Designing a minibinder for RNA polymerase factor sigma-70

An aspartate in a loop, set beside a patch of leucine and isoleucine, stood out in the binding site on the target, RNA polymerase factor sigma-70 from Pseudomonadota.

Target sequence: MILKDVLDHSLEEIASELELSLPAVKAALHRGRTLLRQLSETSAPPAPARAVQPALLRYAQLFNAPDWDGVRAMLADDVRLDLVSRRKAAGRRDVALYFTNYAGIVGWHLVPGWLDGREVLGVYQAPGAEQPGYFVELVWREDRVVGIRDFRYVPYIAQEARFTPA

Starting binder, a helical protein of 76 residues: MSAEERLEKFYNSLSPEEKSVARQVIFELVYDNFERALEIASKFAEDGDFMVALYEAVKVFAPKYISQFLSYLKSR

The predicted pose of the binder on its target:
Amino acid sequence: MILKDVLDHSLEEIASELELSLPAVKAALHRGRTLLRQLSETSAPPAPARAVQPALLRYAQLFNAPDWDGVRAMLADDVRLDLVSRRKAAGRRDVALYFTNYAGIVGWHLVPGWLDGREVLGVYQAPGAEQPGYFVELVWREDRVVGIRDFRYVPYIAQEARFTPA
Amino acid sequence: MSAEERLEKFYNSLSPEEKSVARQVIFELVYDNFERALEIASKFAEDGDFMVALYEAVKVFAPKYISQFLSYLKSR
Repeated sequence: MILKDVLDHSLEEIASELELSLPAVKAALHRGRTLLRQLSETSAPPAPARAVQPALLRYAQLFNAPDWDGVRAMLADDVRLDLVSRRKAAGRRDVALYFTNYAGIVGWHLVPGWLDGREVLGVYQAPGAEQPGYFVELVWREDRVVGIRDFRYVPYIAQEARFTPA
Repeated sequence: MSAEERLEKFYNSLSPEEKSVARQVIFELVYDNFERALEIASKFAEDGDFMVALYEAVKVFAPKYISQFLSYLKSR
């Protein structure tokens, strides 16, 4: 019921943007979740844990120490930050300011691992946490970080995620 | 309610396997890989609730592609 109200609002916005009647948009989109539900009919066992690239291990080690000079030294000159849904920054100087967010907070711990076949850092936000609160993904050029994608402000993505620590 | 709040409500309604698909789409949108995000999502093109939620995801994570996404919806 609540979800229905949410989707009806989105349908009305789409209709307005496309300059179509609501019935025309509904017909074009075939309202329902039939195809997505088919995924739940087949369950595969979790993939075994794999080794992550050594640079990701190094980054996490430096970050957790913390050794901020060491972390900054891993950044490429053209590094870009995407603090997802909030802001972007570019260049080593501006991106390095991002680390002050972590330096001012206690209790976090980064764990390299796998999420949906991608190498990520799980961010555990409290001692004894059993699951990451959110994820950070790095983009690499060799052993230099050219991209940081931090999902801190969209933590719902981590709910029920199957994260496999490395 | 904001686009992000609508997207969160939809995402929370998904099973873990459905969430995995949604996360993959969101990651491709964040990566500026709109064509790859749409390729994954097009497998569910007849799933109208998913396509409506994808509209919200584009608004949140890749707003520069809104016009391209609306054109895709109109042409299909």

All structures and binding changes here came from computer prediction, and none was measured. At the start, the binder's second helix lay across target Leu115, Asp116, Arg118 and Ile157. Its first helix reached target Val6 and Tyr156, and its fourth ran along the target helix bearing Ser10 and Glu13. Each round made two edits to the best design so far, called the template, and was judged against it.

Round 1 introduced R23K and F50N, which were predicted to diminish binding. Binder Arg23 had formed a salt bridge with target Asp116, rested against Leu115, Ile157 and Ala161, and hydrogen-bonded to the Ile157 backbone. Lysine kept only the bridge and the packing against Ile157, probably because it lacks arginine's broad guanidinium group. Binder Phe50 had little contact to lose.

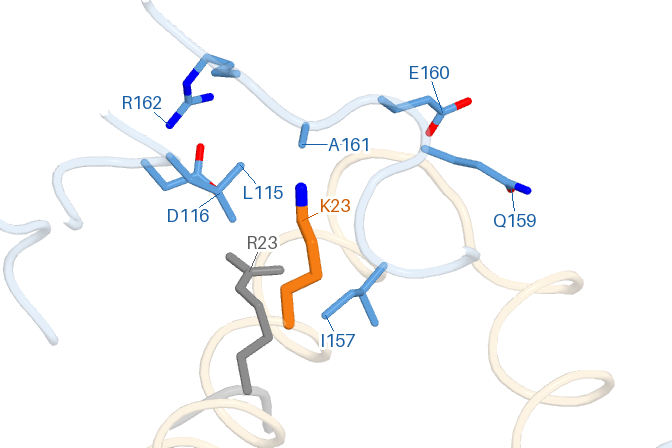
R23K near target Leu115, Asp116 and Ile157, with the old side chain gray, the new one orange and target residues blue. Throughout, dashed lines are the polar contacts of just the one model drawn; the discussion ignores those that don't recur across predictions.

In round 2, F44L and E56V diminished predicted binding. Binder Phe44 had covered target Leu35, Leu36 and Leu39, and the smaller leucine missed Leu35. Valine could not make binder Glu56's hydrogen bond to target Ser10. Either loss may have mattered.

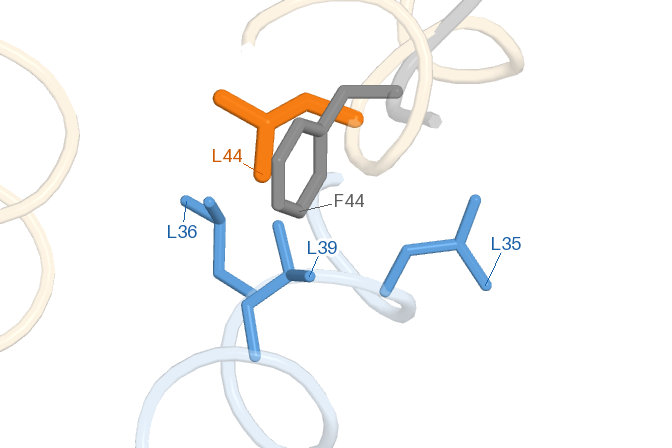
F44L beside target Leu35, Leu36 and Leu39.

Round 3 paired E4L with R23M, and binding was predicted to diminish sharply. The binder could not be placed with confidence, so its new contacts were unknown. Both edits removed charges that had formed salt bridges, binder Glu4 with target Arg86 and binder Arg23 with target Asp116, which may explain the drop.

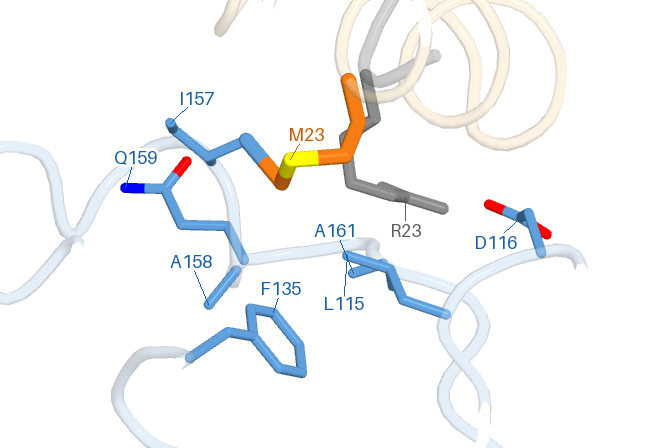
R23M with target Leu115, Asp116, Ile157 and Ala161.

K43L and F44M, in round 4, left predicted binding about the same. Binder Met44 did not hold the target leucines that phenylalanine had covered, but binder Leu43 settled against target Leu39, perhaps compensating. The starting design remained the template.

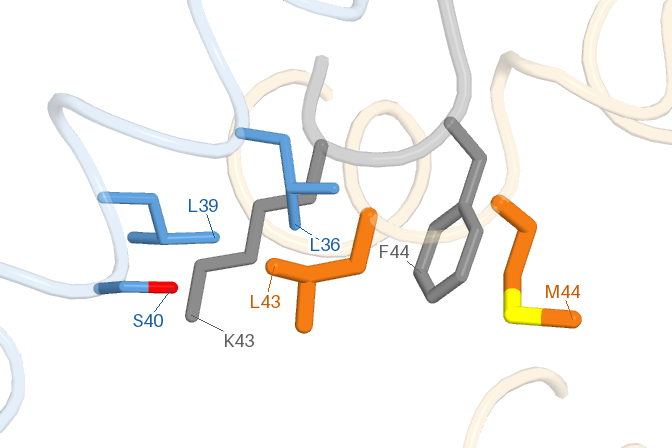
F44M and K43L near target Leu36, Leu39 and Ser40, with the old binder laid onto the new pose.

Round 5 introduced Y31K and G48E, which were predicted to boost binding. Binder Lys31 lay against target Arg149, as tyrosine had, and sat near the like charge of Arg118. Binder Glu48 only grazed target Arg33, whereas glycine had made backbone hydrogen bonds to Leu29, His30 and Gly32. These local changes did not explain the gain. It may have come from a resettled interface, in which binder Glu46 formed a salt bridge with target Arg37 and binder Phe27 reached target Glu137. Both edits entered the template.

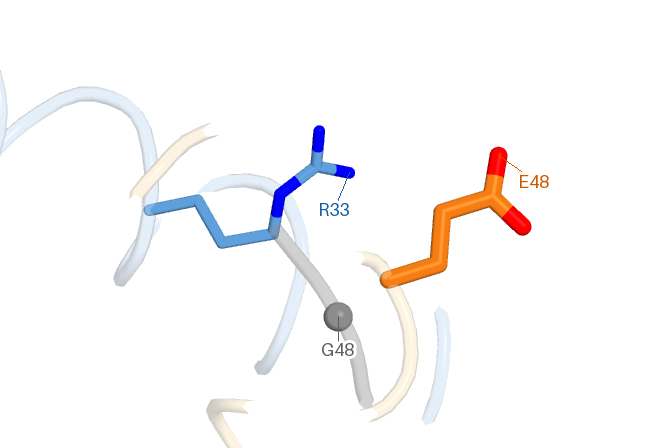
G48E beside target Arg33, with the old binder laid onto the new pose.

With D49I and R76Q in round 6, predicted binding hardly moved. Binder position 49 traded target Leu7 for Leu3. Binder Gln76 kept the hydrogen bond to target Arg31, a backbone interaction that apparently did not need the binder's arginine. Neither edit was kept.

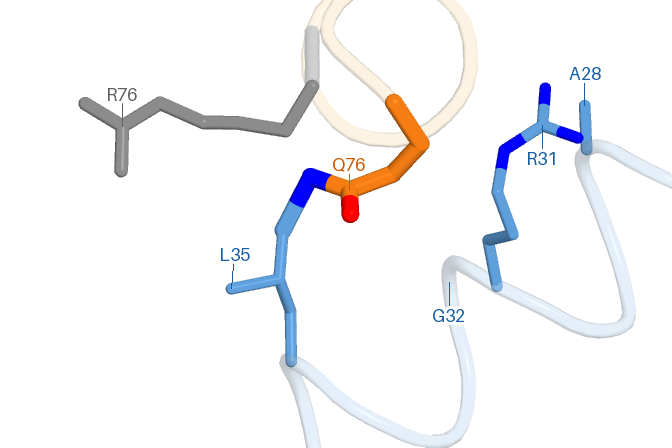
R76Q near target Ala28, Arg31 and Leu35.

Round 7 tried A45Y and M51W, with no clear effect on predicted binding. Binder Met51 had spanned target Leu29, Gly32, Arg33 and Leu36, while tryptophan met only Leu29, and binder Tyr45 found no lasting partner. The rings seemed tolerated without being useful, and the template stood.

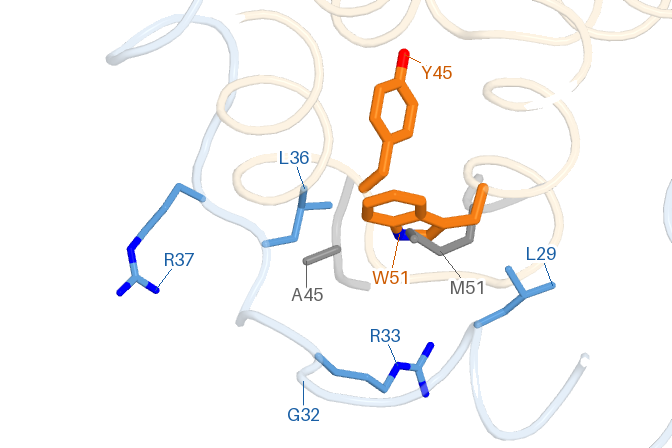
M51W and A45Y near target Leu29, Arg33, Leu36 and Arg37.

Round 8 brought E8F and Q24N, and binding was expected to diminish. Binder position 8 stayed against target Tyr156. Binder Gln24 had leaned on target Asp116, whereas the shorter asparagine hydrogen-bonded to Arg118. The contacts offered no clear cause, though they showed that new hydrogen bonds need not improve a design.

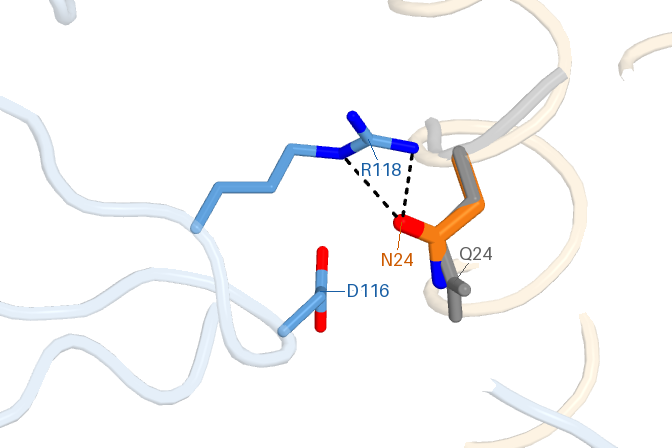
Q24N with target Asp116 and Arg118.

L14F and R23Y, in round 9, were predicted to diminish binding. Binder Tyr23 preserved arginine's nonpolar contacts but offered target Asp116 a hydrogen bond in place of a salt bridge. Nearby, binder Ser20 lost its bond to that aspartate, and binder Lys19 its bridge to target Glu160. Binder position 14 had little contact before or after, so the missing charge was a plausible cause, though not an isolated one.

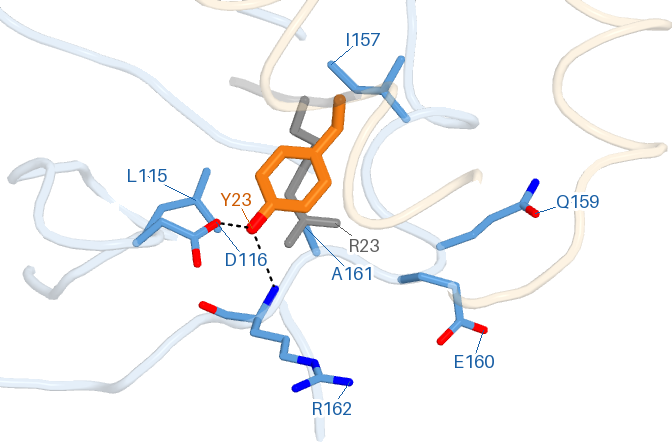
R23Y among target Leu115, Asp116, Ile157 and Arg162.

In round 10, E8D and S42Q left predicted binding essentially level and were set aside. Binder Asp8 still met target Tyr156, while position 42 let go of target Leu36 and Ser40. The bridge from binder Glu46 to target Arg37 also disappeared, suggesting that it was dispensable.

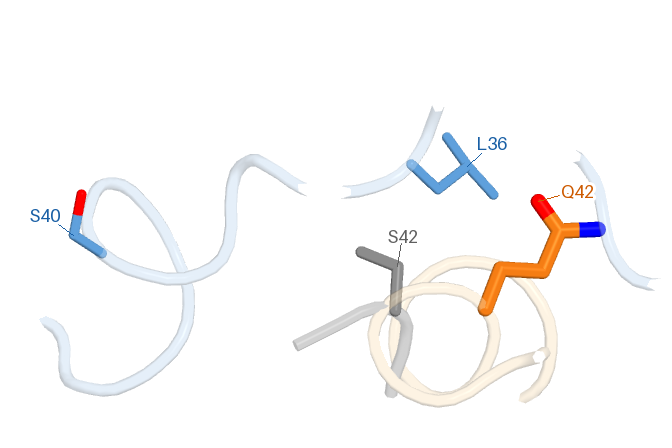
S42Q beside target Leu36 and Ser40.

Round 11 combined E48W with E56Q and diminished predicted binding. Binder Trp48 spread over target Leu11, Leu29, His30 and Arg33. Binder Gln56 kept the bond to target Ser10 and replaced a charge repulsion with a hydrogen bond to Glu13. Both looked favorable locally, but binder Met1 lost target Val6 and binder Arg6 its bridge to target Glu13, so accommodating the edits may have disturbed the wider fit.

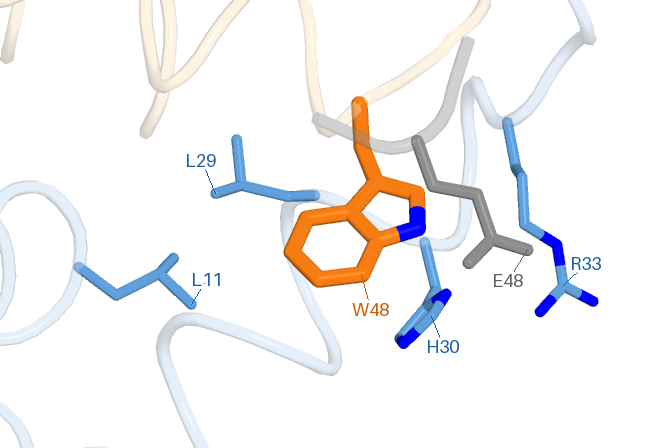
E48W with target Leu11, Leu29, His30 and Arg33.

I26F and E48M followed in round 12 and were predicted to diminish binding greatly. Both residues gained contact, binder Phe26 with target Ile157 and binder Met48 with target Lys26, Leu29 and His30. Contacts made by binder Met1, Lys19 and Glu46 were lost. The ring may have crowded the second helix, but the contacts did not account for so large a fall.

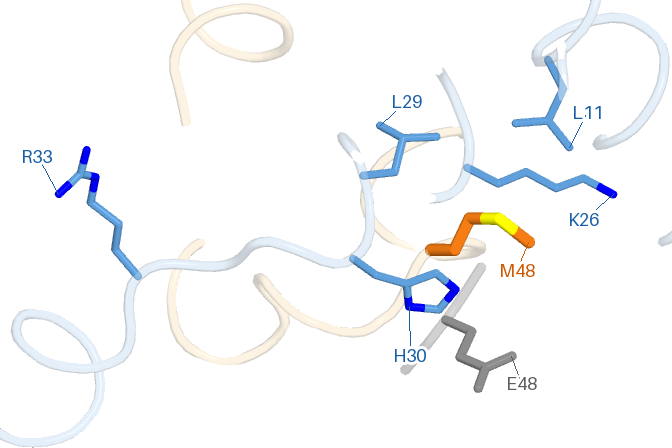
E48M near target Lys26, Leu29 and His30.

Round 13, with K31R and F50M, made little difference to predicted binding. Binder Arg31 gained a salt bridge to target Glu137 but lay close to Arg118 and Arg149, so attraction and repulsion may have cancelled. Binder Met50 made no stable contact. The template was unchanged.

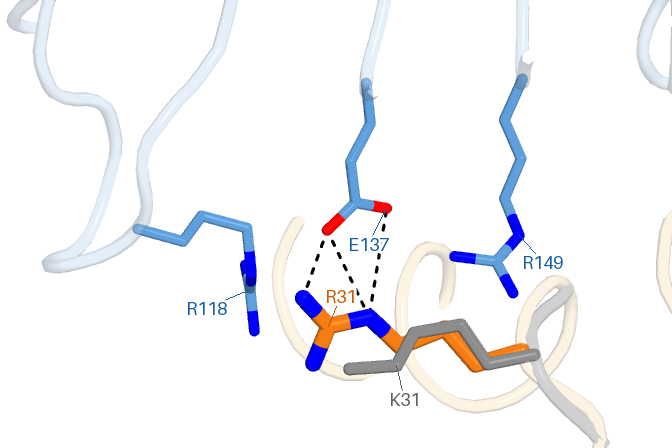
K31R among target Arg118, Glu137 and Arg149.

In round 14, L7V and N12S boosted predicted binding. Binder Leu7 had only brushed target Tyr156, and valine now sat against it. Binder Ser12 hydrogen-bonded to target Gln159, which asparagine had scarcely reached, and binder Lys19 also met that glutamine. Shorter side chains may have let the first helix sit closer here. The pair was carried into the template.

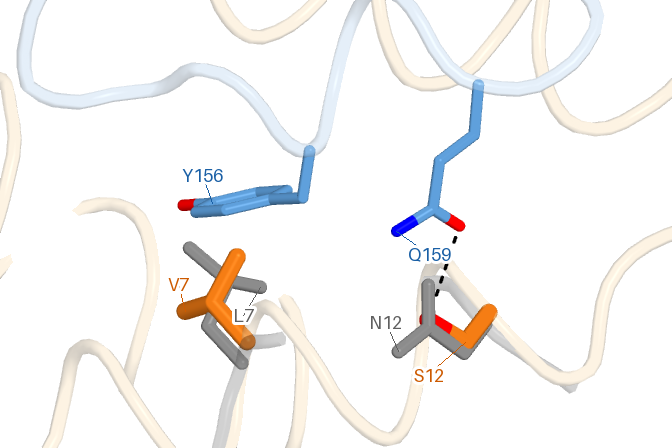
N12S and L7V beside target Tyr156 and Gln159.

Round 15 made the edits K9L and F10I, and predicted binding held steady. Binder Leu9 touched target Leu3 as well as Val6, and binder Ile10 engaged target Val6 and Leu7, while binder Arg76 lost its bond to target Arg31. The extra nonpolar contact brought no net gain, and the edits were dropped.

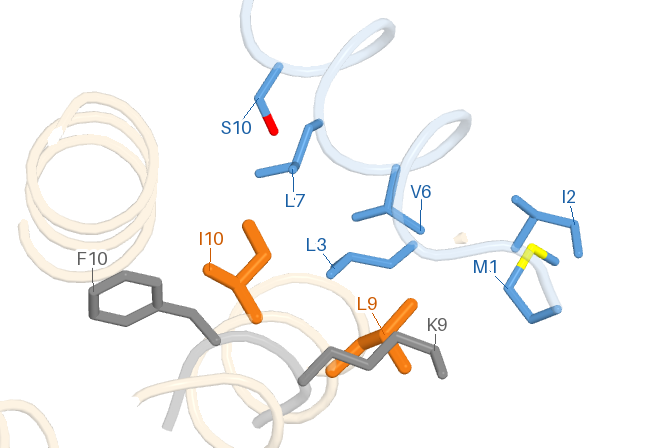
F10I and K9L near target Leu3, Val6 and Leu7.

E8D and F61Q, in round 16, were predicted to diminish binding. Binder Phe61 had lain against target Val84 and Val154, and glutamine exchanged that packing for a hydrogen bond to Ser85. Binder Asp8 stayed on target Tyr156, but binder Glu4 lost its bridge to target Arg86. Since E8D had been tolerated in round 10, albeit in a different background, losing the ring seemed the likelier cause.

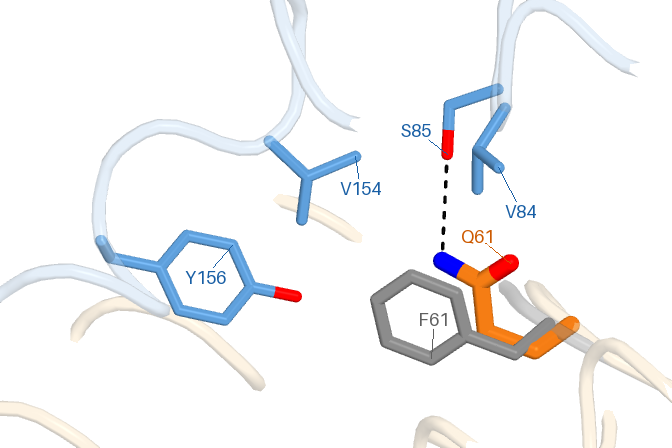
F61Q with target Val84, Ser85 and Val154.

The best design was the template from round 14, carrying L7V, N12S, Y31K and G48E. It was predicted to bind far better than the start, with a confidently modelled interface.

Final binder: MSAEERVEKFYSSLSPEEKSVARQVIFELVKDNFERALEIASKFAEDEDFMVALYEAVKVFAPKYISQFLSYLKSR

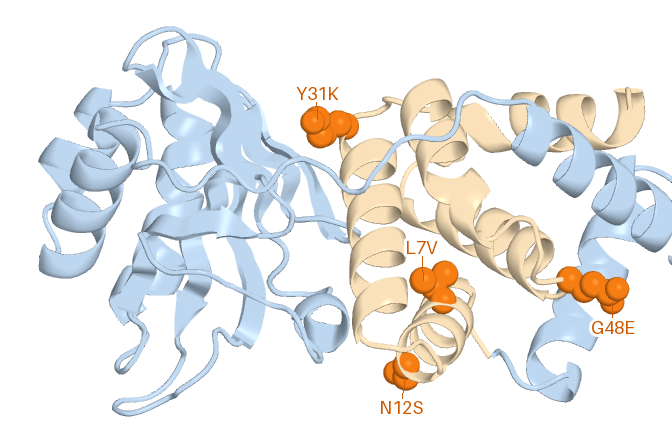
The final complex, with the target pale blue, the binder pale orange and side chains that differ from the start as orange spheres.

Overall, the predictions favored arginine at binder position 23, where it paired with target Asp116 while lying against Leu115, Ile157 and Ala161. Lysine, methionine and tyrosine all fared worse, though each came with a second edit. They also favored phenylalanine at binder 61 against target Val84 and Val154, small side chains at binder 7 and 12 facing target Tyr156 and Gln159, and binder Lys31 and Glu48 as a pair. Binder Tyr11, Phe27, Val30, Val52 and Tyr55 supplied further packing, and Glu28 and Lys59 salt bridges, but none was varied.

The changes to avoid, on these predictions, were giving up the charge at binder 23, making 61 polar and putting large nonpolar residues at 48. Both designs that replaced binder Glu56 also fell back. These cautions all rested on paired edits, and added contact alone was a poor guide to predicted binding.